Side-chain changes in a nanobody against a TubC docking domain protein

The site on the TubC N-terminal docking domain-containing protein of Sporolactobacillus putidus posed a mixed chemical problem. Its strands and adjoining loops set aromatic rings among hydroxyl groups and charges of both signs, so a binder had to cover nonpolar surface without stranding the polar groups. All structures and binding outcomes described here were computed, and none was measured.

Target sequence: MENMNADEIIRSAEKEGCALSVENGYLKGSKQIPSRLMESLKANKQSIIEYLSRDSKARAAGFMVGVPGELYTLSVSRRADIFIEQINGVWTAYRSTYITGRPVNAYSKTIATGETLDYVLMKAKGYLQYIDRFRQRKRK

Starting nanobody: QVQLVESGGGLVQAGGSLRLSCAASGFTSGDSFNYWYRQAPGKEREWVAAIDDDGGGIEYADSVKGRFTISRDNAKNTVYLQMNSLKPEDTAVYYCYVRNDGLYWGQGTQVTVSA

This is the structural model for those sequences.
Amino acid sequence: MENMNADEIIRSAEKEGCALSVENGYLKGSKQIPSRLMESLKANKQSIIEYLSRDSKARAAGFMVGVPGELYTLSVSRRADIFIEQINGVWTAYRSTYITGRPVNAYSKTIATGETLDYVLMKAKGYLQYIDRFRQRKRK
Amino acid sequence: QVQLVESGGGLVQAGGSLRLSCAASGFTSGDSFNYWYRQAPGKEREWVAAIDDDGGGIEYADSVKGRFTISRDNAKNTVYLQMNSLKPEDTAVYYCYVRNDGLYWGQGTQVTVSA
Repeated sequence: MENMNADEIIRSAEKEGCALSVENGYLKGSKQIPSRLMESLKANKQSIIEYLSRDSKARAAGFMVGVPGELYTLSVSRRADIFIEQINGVWTAYRSTYITGRPVNAYSKTIATGETLDYVLMKAKGYLQYIDRFRQRKRK
Repeated sequence: QVQLVESGGGLVQAGGSLRLSCAASGFTSGDSFNYWYRQAPGKEREWVAAIDDDGGGIEYADSVKGRFTISRDNAKNTVYLQMNSLKPEDTAVYYCYVRNDGLYWGQGTQVTVSA
């Protein structure tokens, strides 16, 4: 009767040797899914599919996987990174910057928040394109 | 294979001190930019301190300057954060973060400062 989130279901299946994956929109196990997990899996199918899709979506948007399924990271410059993670269940893309010199300024700016990873990845890509145009002009 | 392991967190009273360690394997820390970040519940990760790949460029967030000291021991491949005069506002999970050919995060160590 324990409510399990997608991460817990995936890890519990893996502990019993069942690797979960998504093929053509369907949730698949590398072997038969343990019967004790079937009710939880059925109740959480869409969230499991969403969880398993995160890393590849982030990579396609140019992000590196910082923590699988949880944190995506991209270096903008030597002193700035963009992080994407859930904060209080809300997907949040934000820039962390520090500037050397006197005074030292630490700067954090939220780029976007949203209910889905897809939304904040789209907003982060737009922000990256904007920054990339500035960097290319300055380097030339 | 890069692995980062933080240690040294715990519960301490305001005004106290802790020393965090970030032991690295799979790379030489002196060839990398090393950072401490912290994250309080419901907050974005906050940059705390940085040490450049040559050890000469050390920077701190204004909120910790004068109280925290980042250092590196290349023989042990370890980066440290000495935290003095701790305040309840310093309560967070502290992460080490390394930038080189890749981007790597440790799993974090909890620091809790009671009033």

Residues were numbered sequentially along each chain, without an antibody scheme, and belong to the nanobody unless assigned to the target. Each round was compared with the best design so far, called the reference.

Round 1 tried Y97F/R99F, and predicted binding dropped sharply. In CDR3, Y97 had hydrogen-bonded to target D81 and lain against target T73 and F83. R99 had formed a salt bridge with the same aspartate and hydrogen bonds to target S75 and the backbone of target S77 and R78. Phenylalanine can supply none of these polar bonds, which may explain why the variant could not be placed reliably.

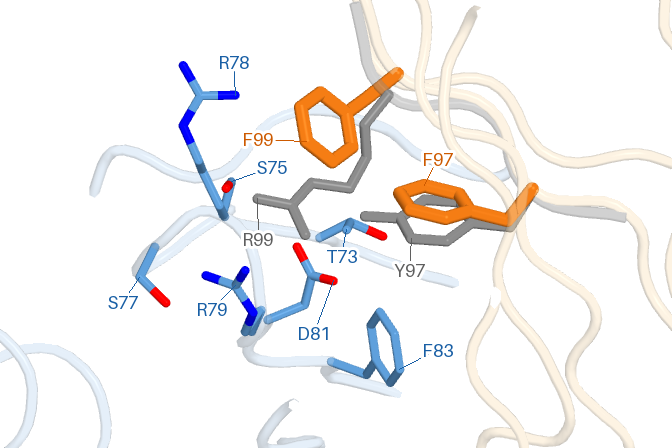
R99F/Y97F overlaid on the earlier pose, with old side chains gray, new ones orange and target residues, including S75, D81 and F83, blue. The close-ups each come from a single predicted structure, whose polar contacts are dashed; only those that persist from model to model count as bonds in the text.

With E59Q/Y97H in round 2, modelled binding deteriorated greatly, and no dependable complex emerged. E59, in CDR2, had rested against target Y98 and T100. Glutamine kept its size without its charge, while the shorter histidine may have failed to reach target D81.

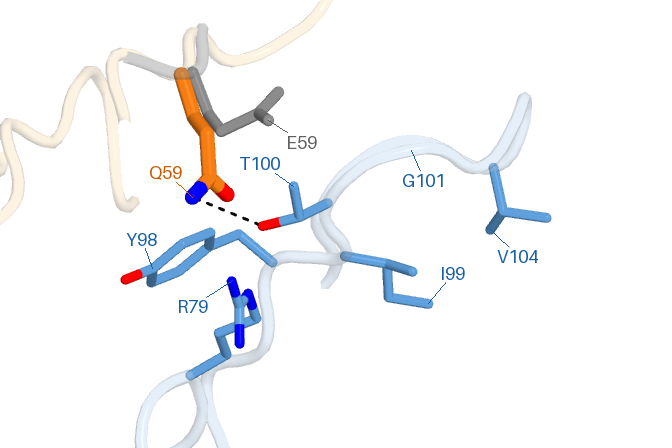
E59Q beside target Y98, T100 and V104.

In round 3, Y35L/Y97L made the nanobody a far poorer predicted binder. Y35, in CDR1, had touched target Y98 and hydrogen-bonded to the backbone of target R78. Both swaps removed a ring and a hydroxyl, and the binding geometry became uncertain.

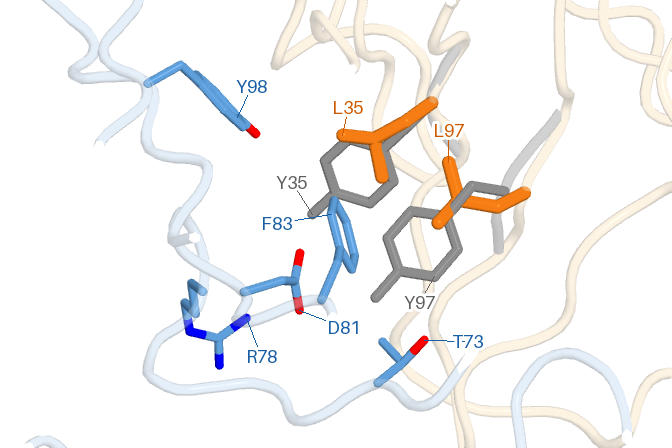
Y97L/Y35L overlaid on the earlier pose near target R78, D81 and Y98.

Y97W/R99Q, in round 4, was computed to be strongly unfavorable. Neither the tyrosine hydroxyl nor the positive charge remained to pair with target D81, a plausible reason that no credible arrangement was found.

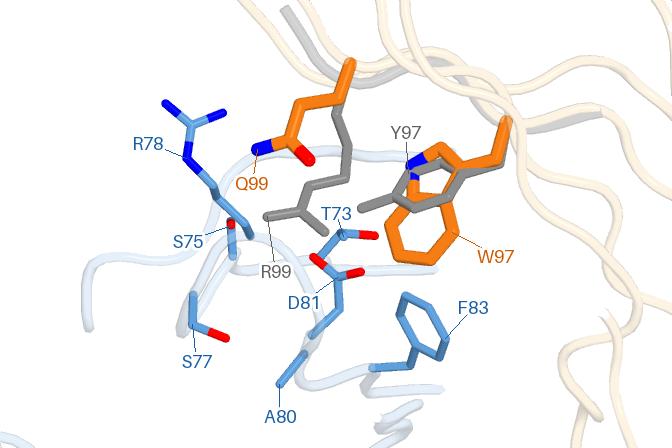
R99Q/Y97W overlaid on the earlier pose near target S75, D81 and F83.

The predicted affinity of E59F/Y97W in round 5 trailed far behind that of the reference. Although R99 was retained, placement was again unreliable. The larger side chains may have fitted poorly near target T100 and D81.

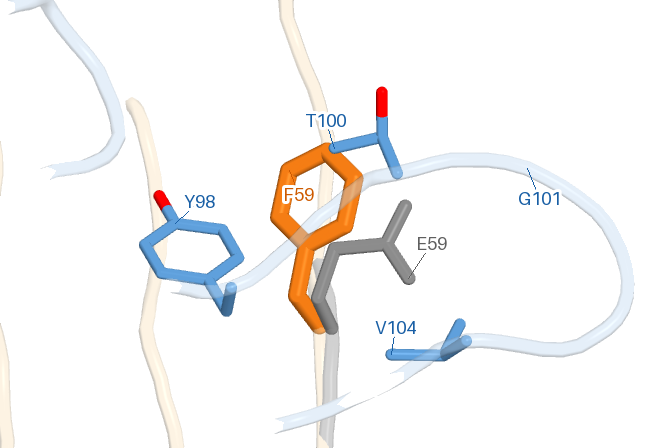
E59F overlaid on the earlier pose near target Y98 and T100.

Round 6 tried F33Y/G102I, and modelled binding fell steeply. F33, in CDR1, had leaned on target R78, whereas tyrosine found no lasting partner. CDR3 position 102 only grazed target M64, before and after. The nanobody shifted, and framework Y37 and R45 lost their packing against target S96 and Y94, respectively, along with the Y37 hydrogen bond.

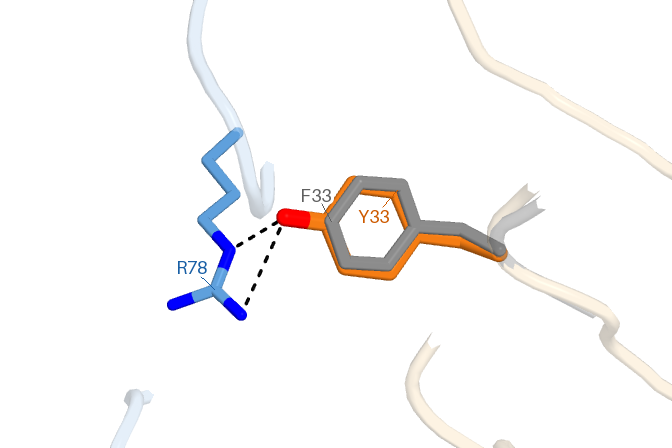
F33Y beside target R78.

With S32A/D52E in round 7, predicted binding improved. In CDR2, D52 had lacked a stable contact, but glutamate, longer by a methylene group, formed a salt bridge with target R78. That reach was the likelier cause, since CDR1 position 32 engaged the target in neither form. R99 also settled against target S75, while A50 eased away from target Y98. This variant became the reference.

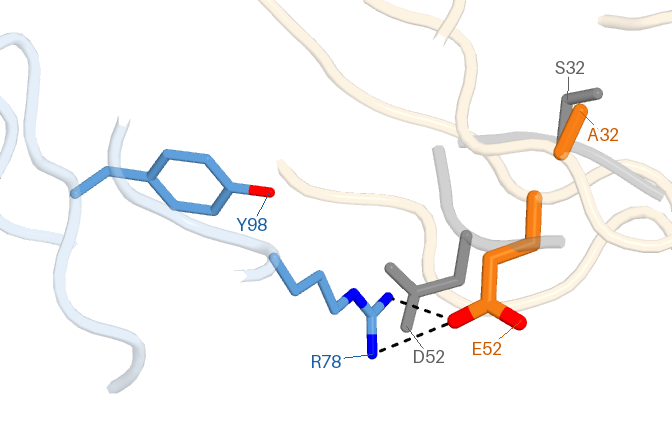
D52E/S32A with target R78 and Y98.

In round 8, E59R/Y97F gave a much poorer predicted binder, with no trustworthy geometry. Phenylalanine lacked the hydroxyl that had bonded to target D81, although the charge reversal beside target Y98 and T100 could also have contributed.

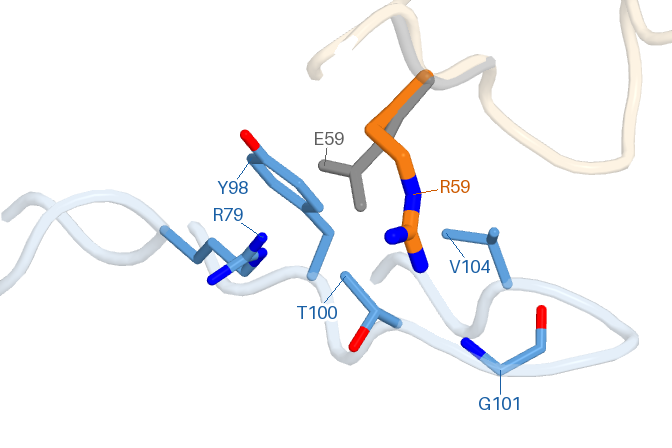
E59R overlaid on the earlier pose near target R79, Y98 and T100.

F33L/L103D, in round 9, was modelled as highly unfavorable, and the complex was left unresolved. F33 had contacted target R78, and L103, in CDR3, had covered target M64 and T73. Placing a carboxylate on that largely nonpolar patch probably carried a desolvation cost.

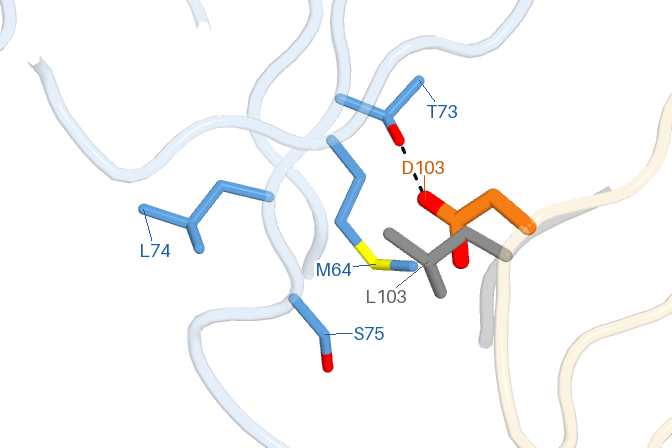
L103D beside target M64 and T73.

The expected affinity of F33E/R99Y in round 10 fell well short of the reference. Glutamate might in principle have paired with target R78, but tyrosine could not replace the salt bridge from R99 to target D81. The variant had no reliable placement.

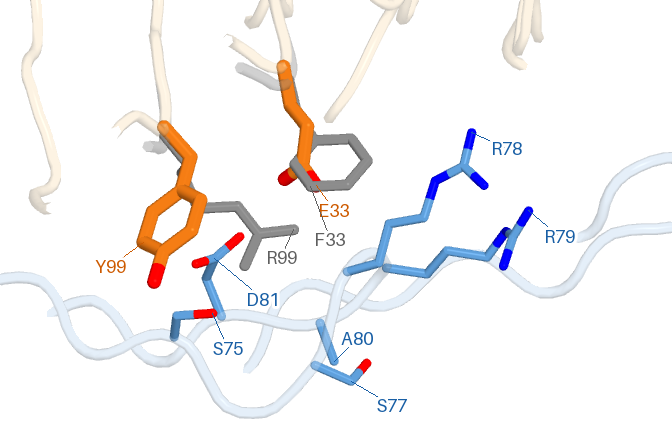
R99Y/F33E overlaid on the earlier pose near target S75, R78 and D81.

Round 11 tried G57D/E59Y/Y97I, and computed binding dropped heavily, leaving the new contacts unknown. G57, in CDR2, had made no steady contact, so the more evident risks were a bulky ring near target Y98 and the loss of the hydrogen bond to target D81.

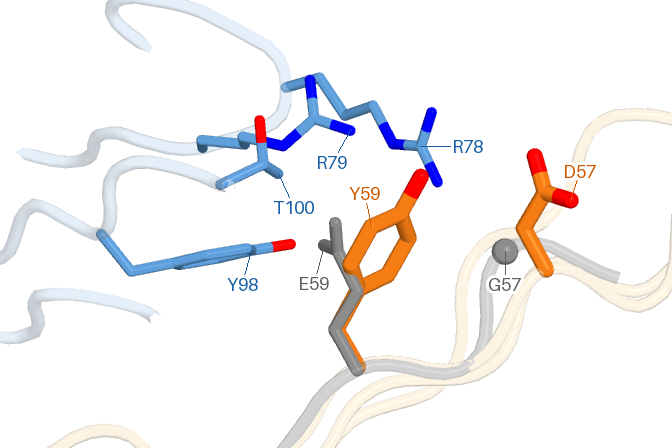
E59Y/G57D overlaid on the earlier pose near target R79, Y98 and T100.

With A50F/G57L in round 12, predicted binding deteriorated markedly. In CDR2, F50 pressed against target Y98, which alanine had only brushed, and L57 grazed target R79. R99 lost its packing against target S75, but these modest changes did not explain so large a decline.

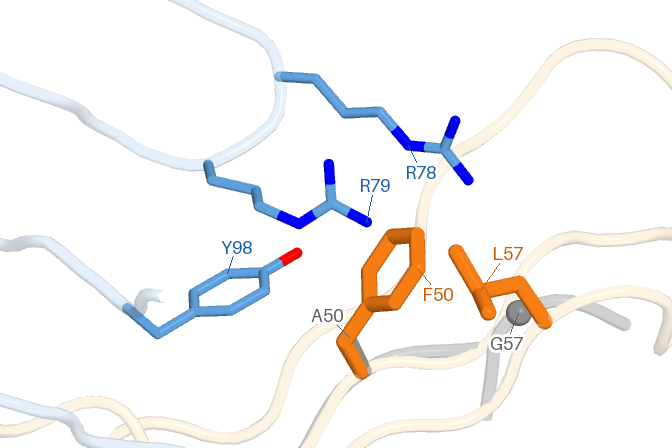
A50F/G57L with target R78, R79 and Y98.

In round 13, G30S/F33L/Y35L made the nanobody a better predicted binder, and all three CDR1 swaps were kept. Both leucines lay against target Y98, while S30 had no regular partner. They may have fitted that ring well enough to offset the loss of the Y35 hydrogen bond and E52 salt bridge to target R78, and of the W47 contact with target V104. In hindsight, the declines in rounds 3 and 9 probably owed more to Y97L and L103D.

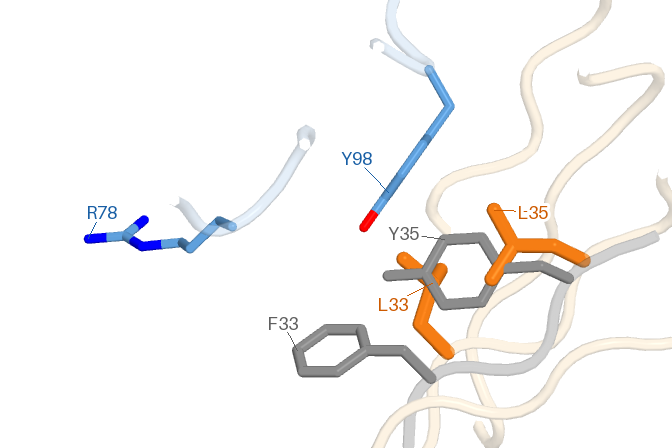
Y35L/F33L with target R78 and Y98.

N34W/R99K, in round 14, was computed to be favorable and entered the reference. Lysine preserved the salt bridge to target D81 and the hydrogen bonds to target S75, S77 and R78, while giving up contacts that arginine had by then made with target Y98. W34 had no steady contact but may have reshaped CDR1: L33 moved from target Y98 to target R78, with which D31 and E52 now formed salt bridges. Neither swap could be credited alone.

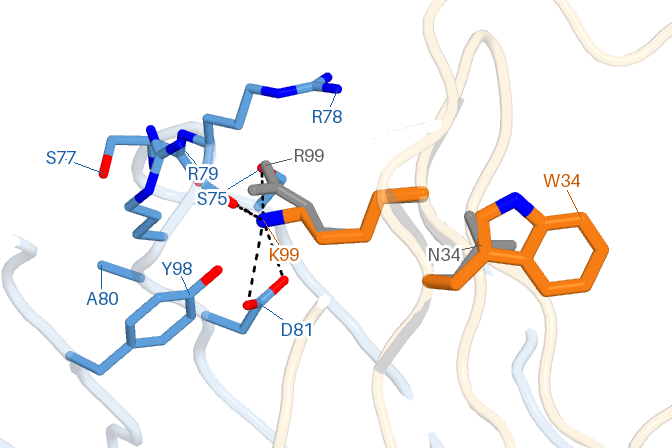
R99K/N34W with target S75, R78, D81 and Y98.

The modelled affinity of D31Q/Y97K in round 15 lagged far behind that of the reference, and the orientation was uncertain. Glutamine removed a charge that had paired with target R78. Lysine could in principle complement target D81, but offered no ring to target T73 and F83.

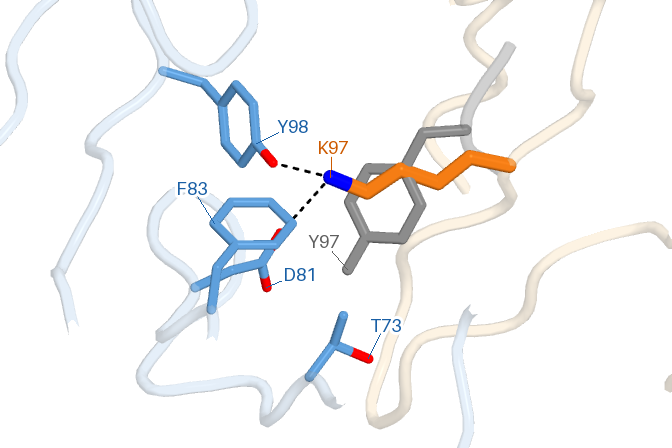
Y97K beside target T73, D81 and F83.

Round 16 tried L33Q/E52P/L103M, and predicted binding dropped sharply. Proline removed the salt bridges from E52 to target R78 and R79, perhaps freeing the nanobody to shift. Q33 and P52 moved against target P103, the binder's M103 exchanged target M64 for target D81, and Y37 lost its hold on target F83 and S96.

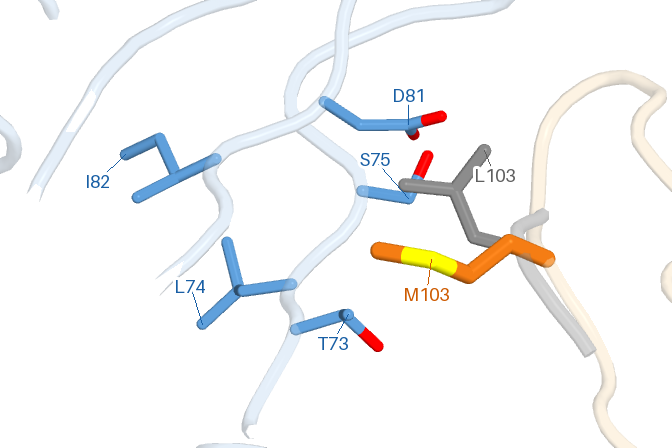
L103M near target T73, S75 and D81, with the old binder overlaid on the new pose.

With L33Y/A50W/L103Y in round 17, computed binding deteriorated severely. Y33 added a hydrogen bond to target R78, W50 reached target R79 as well as Y98, and Y103 kept the leucine's partners. The only loss was R45 packing against target Y94, so the contacts left the result largely unexplained.

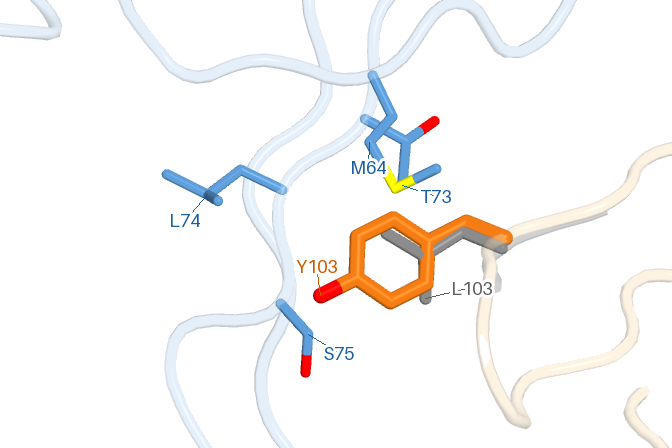
L103Y beside target M64, T73, L74 and S75.

In round 18, A32L/Y97I produced a far poorer predicted binder. Position 32 still only skimmed target R78, but isoleucine kept none of the tyrosine's contacts with target T73, D81 and F83. The nanobody moved, possibly for that reason, separating L33, L35 and Y37 from target R78, Y98 and F83, respectively.

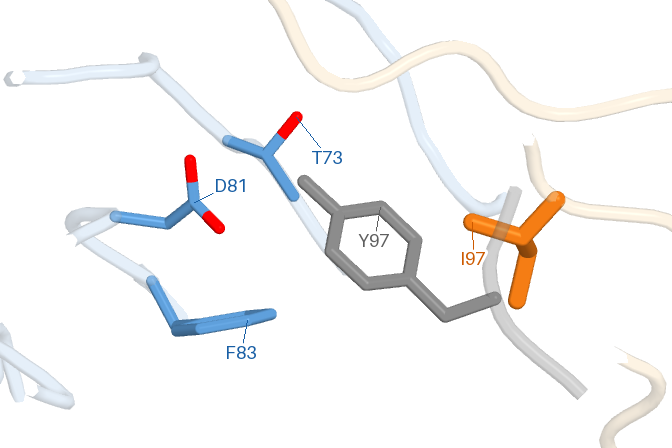
Y97I beside target T73, D81 and F83.

The best design came from round 14 and carried G30S/S32A/F33L/N34W/Y35L/D52E/R99K. It was predicted to bind far better than the starting nanobody, with a confidently modelled interface.

Final sequence: QVQLVESGGGLVQAGGSLRLSCAASGFTSSDALWLWYRQAPGKEREWVAAIEDDGGGIEYADSVKGRFTISRDNAKNTVYLQMNSLKPEDTAVYYCYVKNDGLYWGQGTQVTVSA

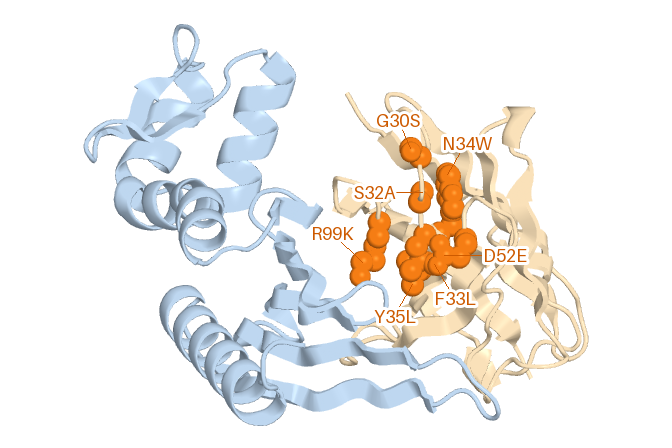
The final complex, with the target pale blue, the binder pale orange and side chains that differ from the start as orange spheres.

Overall, the predictions favored tyrosine at 97 and a cation, lysine or arginine, at 99, both directed at target D81. Every variant lacking either fared much worse, although none isolated these positions. The favored design also offered acids at 31 and 52 to the target's R78–R79 loop, leucines at 33 and 35 to target R78 and Y98, and leucine at 103 to target M64 and T73.

The unchanged framework carried much of the remaining interface. Aromatic Y37, W47 and W105 covered the surface around target F83 and Y98, Q39 and R45 paired with target E85, and E44 hydrogen-bonded to target S108 and T110. Within the combinations tried, the predictions argued against large rings at 50, proline at 52, replacing E59, and substituting aspartate, methionine or tyrosine for L103. Added contacts alone were no guarantee of better predicted binding.